# Side-chain swaps in a minibinder against a BrnT family toxin

A helical tyrosine, flanked by leucines, is the landmark of this site on a bacterial BrnT family toxin. Nearby lie a strand with backbone available for pairing and several acidic side chains.

Target sequence: MEVEFDEVKRQQNIDKHGIDLLYGALIFDGLTVEAPDTRNDYGEDRIVAIGFVDDLCIVTVYVQRGSVIRLISTRKGGRRDRRKYEEAISRRGAGA

Starting minibinder, 84 residues: MKKLKEKRPIVMLDGNKIVIFGSLEIFEDGTARFRNYPAKRISDSVFEVETDDFTVEIDIEKKEFKPIGENFKISGTNKVVELN

Co-folded model of the target and the binder:
């Protein structure tokens, strides 16, 4: 898997969210809970992924272009994001 | 069971591409691990990691990395970014 990013968007992510955009890549080393980002018409298919870096819940938005993903934004997850992740992971274990 | 001394989430960049990412774990007995692969500790700040796909030397003090062998190449702008 190849991951790319825009340095300008990386700086904007720090300004807006207080976290490095590149944290979004680290969650893909583990299990993620993912869904399409339907908030707006972006003209491209954005995906919202919830995952963890150690104990830190991370929510990242990315675009899939073939075998390459492009990071769009990264933020810390809140209580609702953590609950959503836990419920989805528990459902997978119960379904198996 | 080894006791973890420090865990460093890092990202290895070639320009605007993330070529390798993961956590570097250093244990109290001086051994190290990267993404659950053993990491050979060359010095206090330099580690060599051999995986199924690549071998890389990571310098956490100079914040540089060097591919070993022919499994991948960089364009000449490398950087190790430690997150946190």
């Amino acid at each position: 898997m190849e991951v790319e990013f825009d340095e300008v968007k990386r700086q904007q992510n720090i300004d807006k969210h207080g976290i490095d955009l590149l944290y979004g890549a680290l969650i893909f080393d583990g299990l993620t809970v993912e869904a399409p980002d339907t908030r707006n018409d972006y003209g491209e298919d954005r995906i919202v992924a919830i995952g963890f870096v150690d104990d830190l819940c991370i929510v990242t938005v990315y675009v899939q272009r073939g075998s390459v993903i492009r990071l769009i934004s990264t933020r810390k997850g809140g209580r609702r994001d953590r609950r959503k992740y836990e419920e989805a992971i528990s459902r997978r274990g119960a379904g198996a | 069971m080894k006791k973890l001394k420090e865990k460093r989430p890092i990202v290895m960049l070639d320009g605007n591409k993330i070529v390798i990412f993961g956590s570097l774990e250093i244990f109290e007995d001086g051994t190290a691990r990267f993404r659950n692969y053993p990491a050979k500790r060359i010095s206090d700040s330099v580690f060599e990691v051999e995986t199924d796909d690549f071998t890389v030397e990571i310098d956490i003090e100079k914040k540089e990395f060097k591919p070993i062998g022919e499994n991948f190449k960089i364009s000449g702008t490398n950087k190790v970014v430690e997150l946190n």

All structures and binding outcomes here are computed predictions, and none comes from an assay.

In the starting model, binder N16 and I18 form backbone hydrogen bonds with target F5 and V3. Binder V11, L13, F21 and L83 cover the hydrophobic surface around target L22 and L26, while binder K7 and R35 form salt bridges with target D54 and D29. Every swap is in the binder, and each mutant is built from and compared with the template, meaning the best design so far.

## 1. N16F+I18Q+F21Q+N84M

Besides the backbone bonds from N16 and I18, the I18 side chain touches target V3, F5 and L22. F21 covers target M1, A25 and L26, and N84 hydrogen-bonds to target Y23.

The result is a large predicted loss, so the starting design stays. The mutant cannot be placed reliably on the target. Replacing two hydrophobic interface residues with glutamine is a likely cause, though no swap is isolated.

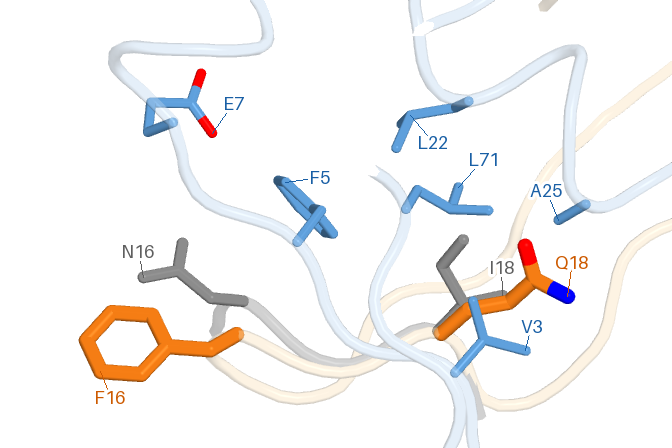
N16F and I18Q laid onto the template's pose, with old side chains gray, new ones orange and target residues, including V3, F5 and L22, blue. Each close-up shows one of several predicted models, with close polar atoms joined by dashes; some don't hold up in repeat predictions, and the text doesn't count them.

## 2. D53K+G76D+T77Q+L83W

Loop residues D53, G76 and T77 make no lasting target contact, whereas L83 rests against target D20, L22, Y23 and L26.

Predicted binding is improved, and this mutant becomes the template. W83 keeps the leucine's neighbours and adds a hydrogen bond to target D20, while K53 grazes target M1. Binder R35 now lies against target D29, and binder V11 loses contact with target L22. Tryptophan plausibly suits this spot by pairing a broad ring with a hydrogen-bond donor, but the other swaps may share the credit.

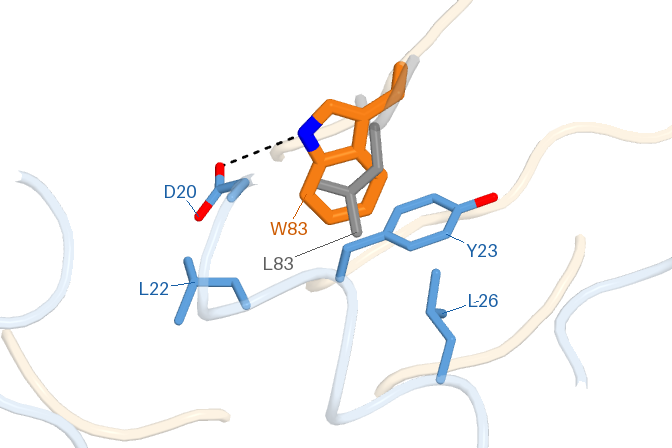
L83W beside target D20, L22, Y23 and L26.

## 3. K17G+F21Y+R35A

In the new template, K17 only brushes target V3, E4 and F5. F21 contacts target M1, A25, L26, F28 and D29, and R35 makes its salt bridge with that same aspartate.

This combination is predicted to be highly damaging and is discarded. No dependable complex emerges. Glycine may loosen the strand, tyrosine brings a hydroxyl into largely nonpolar surroundings, and alanine cannot form the salt bridge.

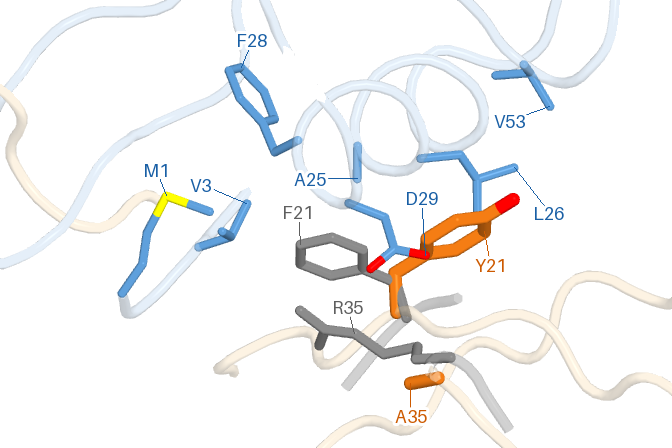
F21Y and R35A overlaid on the template's pose near target M1, A25, L26, F28 and D29.

## 4. P9V+I18L

P9, in the binder's first strand, touches target L26. I18, in the second, sits among target V3, F5 and L22.

The mutant is a far poorer predicted binder, with no trustworthy placement, and is dropped. Both swaps preserve hydrophobicity, so shape may be the issue: valine lacks proline's backbone constraint, and leucine branches farther from the backbone than isoleucine.

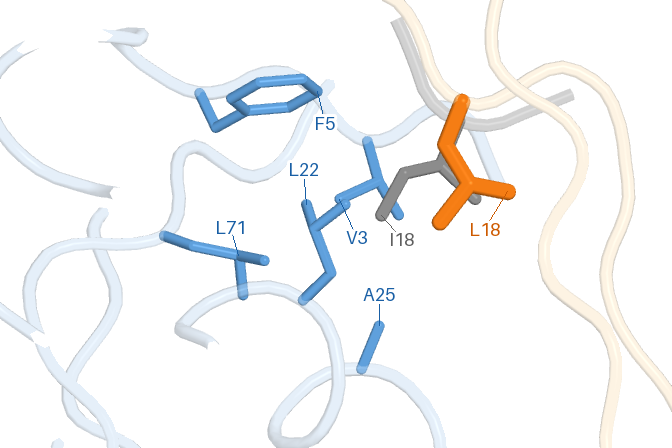
I18L among target V3, F5, L22, A25 and L71.

## 5. K17I+S23D+R35H

K17 lightly touches the target strand. S23 skims target D29, the salt-bridge partner of binder R35.

Predicted binding is sharply reduced, and the template stands. The bound arrangement is uncertain, but charge offers an explanation. Aspartate puts a negative charge near target D29 just as a mostly neutral histidine replaces the positive arginine.

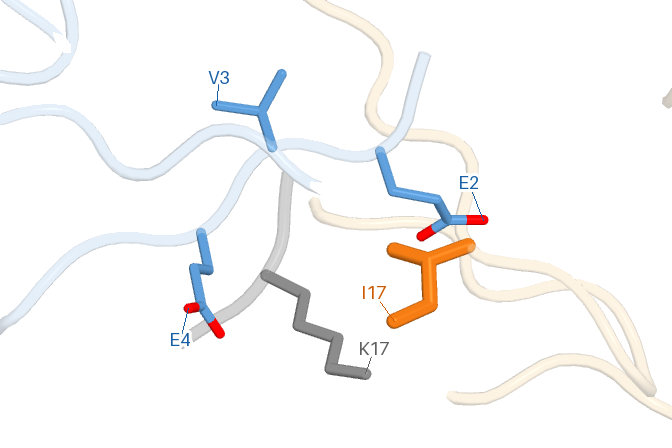
K17I superimposed on the template's pose beside target E2, V3 and E4.

## 6. L13R+I18Q+R35L

L13 and I18 both lean on target F5 and L22, while R35 pairs with target D29.

These swaps are predicted to weaken binding greatly and are not kept. The model settles on no clear binding mode. The chemistry looks mismatched in both regions, with charged or polar groups facing the hydrophobic patch and a hydrocarbon facing the acid.

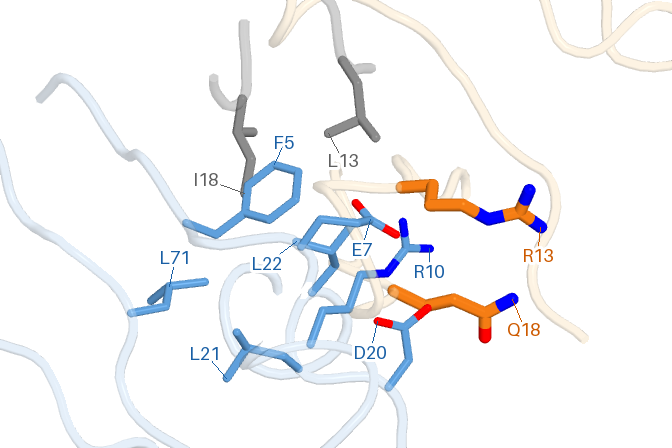
I18Q and L13R laid onto the template's pose near target F5, R10, D20 and L22.

## 7. V11S+G15T+K17Y+K53M

V11 contacts target L26. The other contacts are glancing: G15 with target F5, K17 with the target strand, and K53 with target M1.

A large predicted loss leaves the template unchanged, and the new contacts cannot be read reliably. Serine may give up useful hydrophobic contact, and threonine may strain a loop shaped around glycine.

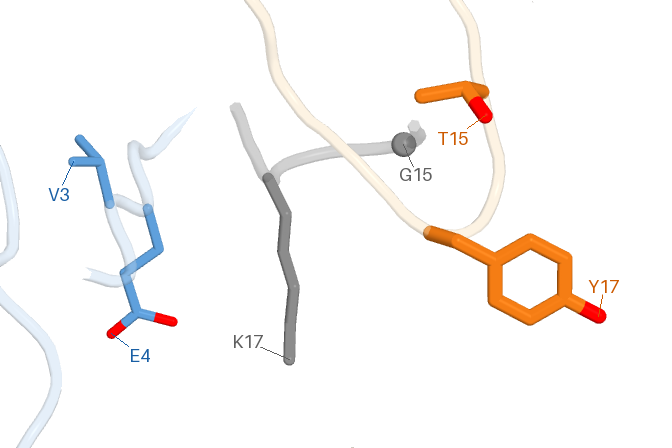
K17Y and G15T overlaid on the template's pose beside target V3 and E4.

## 8. P9V+N16H+I18T

P9 meets target L26, while N16 and I18 bond to the backbone of target F5 and V3.

Predicted binding is greatly reduced, so the mutant is set aside. It has no well-defined position on the target. Histidine and threonine could still make backbone bonds, but threonine is smaller and more polar than isoleucine and probably fills its space poorly. P9V, shared with mutant 4, is also a suspect.

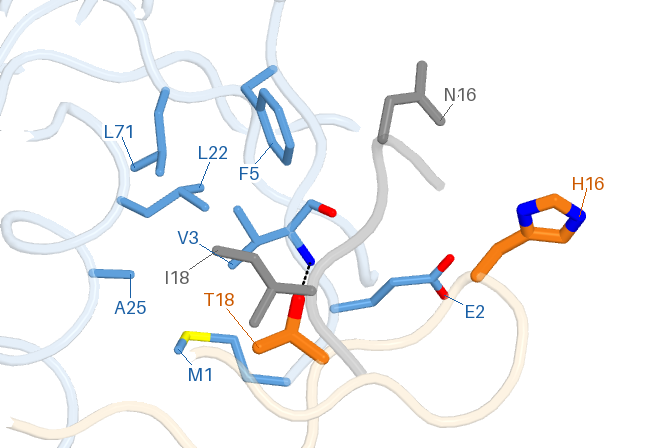
I18T and N16H near target V3, F5 and L22.

## 9. L13P+K17Q

L13 lies against target F5 and L22, and K17 makes only marginal contact with the target strand.

The pair is predicted to be severely damaging and is rejected. No convincing complex is modelled. Proline lacks a backbone NH and often disrupts strands, so L13P could disturb the binder's sheet as well as remove a hydrophobic contact.

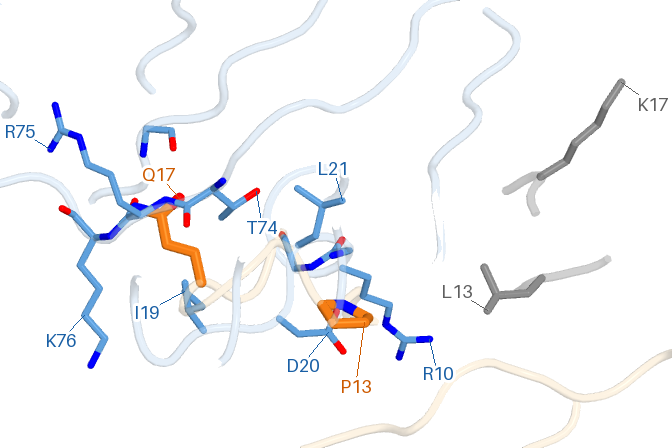
L13P and K17Q laid onto the template's pose, with target R10, D20, L22 and Y23 among the residues drawn.

## 10. G22A+K62N

G22, in the second strand, just reaches target L26 and D29. K62 is a loop residue with no persistent target contact.

This is a much poorer predicted binder, and the template is retained. A22 makes the same faint contacts, and binder F21 gains target V3. However, binder R35 no longer nestles against target D29, and binder W83 loses its hydrogen bond to target D20. The added methyl may nudge the surfaces out of fit, although K62N cannot be excluded.

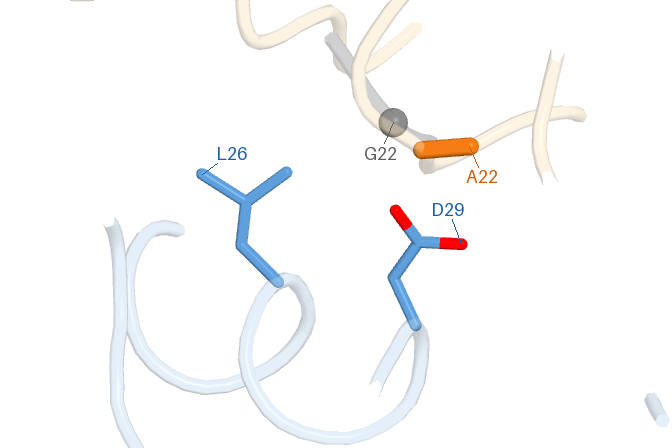
G22A beside target L26 and D29.

## 11. I10F+K17V+I18L+K53I

I10 grazes target L26, K17 the target strand and K53 target M1. I18 is seated against target V3, F5 and L22.

The outcome is a predicted loss, and the swaps are not carried forward. L18 retains the isoleucine's backbone bond and neighbours, and V17 touches target E2. Binder F21 gains target V3, but both it and binder V11 lose target L26, which may explain the decline. Leucine can evidently fit at position 18, so I18L alone may not explain mutant 4.

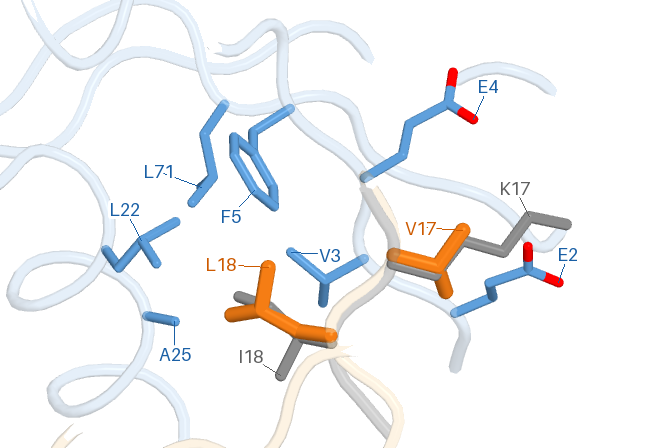
I18L and K17V with target E2, V3, F5 and L22.

## 12. I10V+R35W

I10 has only a light contact with target L26, whereas R35 lies along target D29 and pairs with its charge.

The swaps are predicted to weaken binding markedly, so the template holds. Placement on the target becomes uncertain. A bulky, neutral tryptophan cannot replace the salt bridge. Every mutant lacking R35 so far fares badly, though each carries other swaps too.

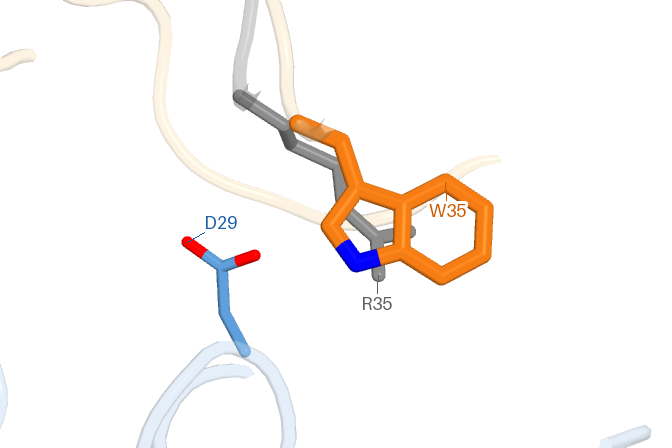
R35W beside target D29.

## 13. I68L+F72L

I68 and F72 are loop residues without sustained target contact.

This mutant is a better predicted binder and takes over as the template. Neither leucine engages the target, and the contacts do not explain the gain.

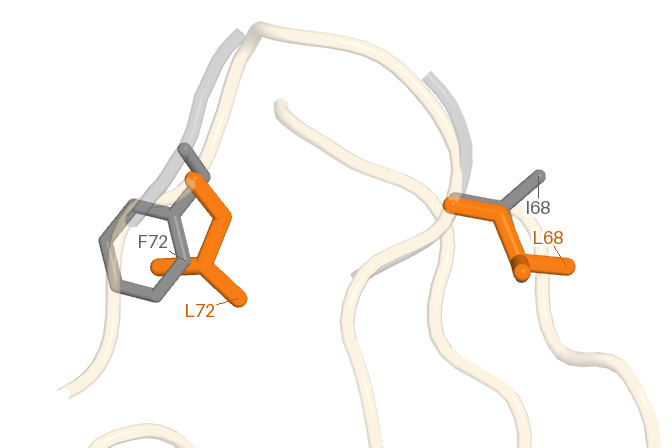
I68L and F72L, with no target residue close enough to draw.

## 14. I42K+N71G+S75T

I42, N71 and S75 also sit in loops, and none consistently touches the target.

The set is predicted to be advantageous and joins the template. The new residues stay out of the interface. Lysine might suit an exposed position and glycine might ease a turn, but the contacts offer no evidence for either idea.

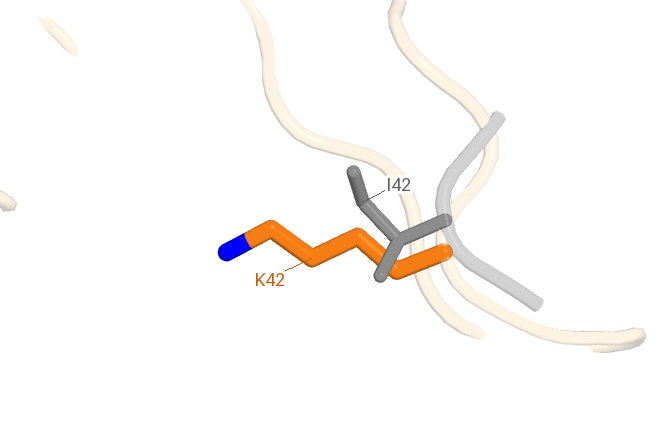
I42K, with no target residue within drawing range.

## 15. V11S+W83K

V11 touches target L26. W83 spreads over target D20, L22, Y23 and L26 and hydrogen-bonds to the aspartate.

Predicted binding is strongly reduced, and neither swap is kept. There is no reliable bound geometry. Lysine could in principle pair with target D20, but both swaps remove nonpolar surface next to target L26, which probably matters more.

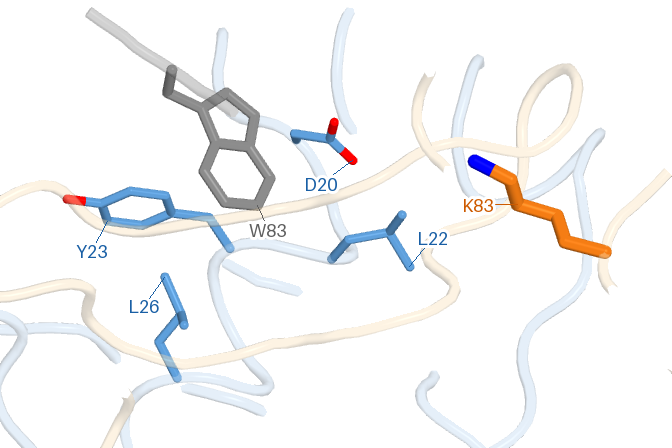
W83K superimposed on the template's pose near target D20, L22, Y23 and L26.

## 16. N36D+R41K+E82V

N36 and R41 lie in loops, and E82 is a strand residue next to binder W83. None holds a regular contact with the target.

A predicted gain makes this the template. The new side chains still do not engage the target, but binder P9 gains target Y23, and binder K17 forms a salt bridge with target E2, as in the starting design. W83 loses its hydrogen bond to target D20, so that bond appears dispensable. The benefit may come indirectly, through a small shift in how the binder sits.

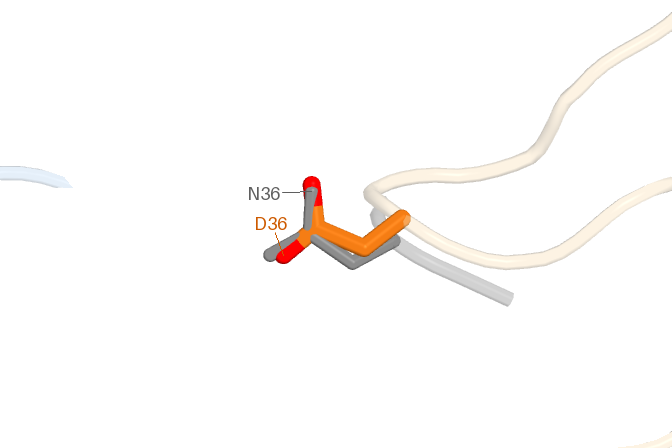
N36D, with no target residue near enough to show.

## The best design and what the target wants

Mutant 16 is the best overall and a far better predicted binder than the start, with a confidently modelled interface. It accumulates the swaps of mutants 2, 13, 14 and 16.

Final sequence: MKKLKEKRPIVMLDGNKIVIFGSLEIFEDGTARFRDYPAKKKSDSVFEVETDKFTVEIDIEKKEFKPLGEGLKITDQNKVVVWN

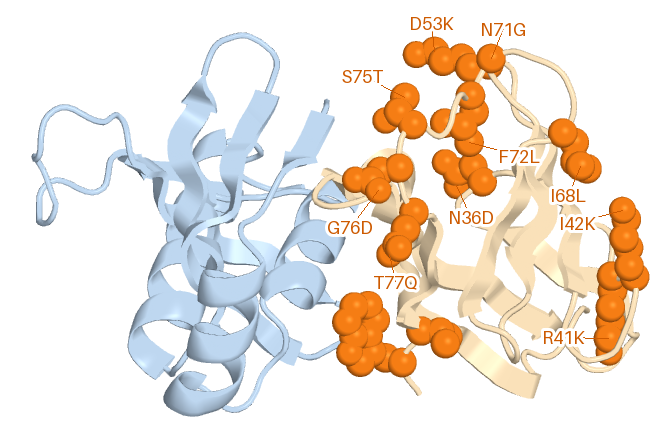
The final complex, with the target pale blue, the binder pale orange and side chains that differ from the start as orange spheres.

The predictions favor a binder that pairs its backbone with target V3 and F5 through positions 18 and 16, then covers the adjoining hydrophobic surface. Aliphatic binder residues L13 and I18 serve target F5 and L22, while compact P9 and V11 and aromatic F21 gather around target L26. Position 83 suits a large hydrophobic side chain, with tryptophan lying against target L22, Y23 and L26.

Around that core, the predictions favor positive charges, with binder K7, K17 and R35 facing target D54, E2 and D29. Swaps outside the interface can also improve predicted binding, for reasons that remain unclear.

Because every mutant combines swaps, the cautions are inferences. The predictions argue against polar side chains in the hydrophobic patch, proline at binder position 13, added bulk at binder G22, and losing the arginine or adding an acid opposite target D29.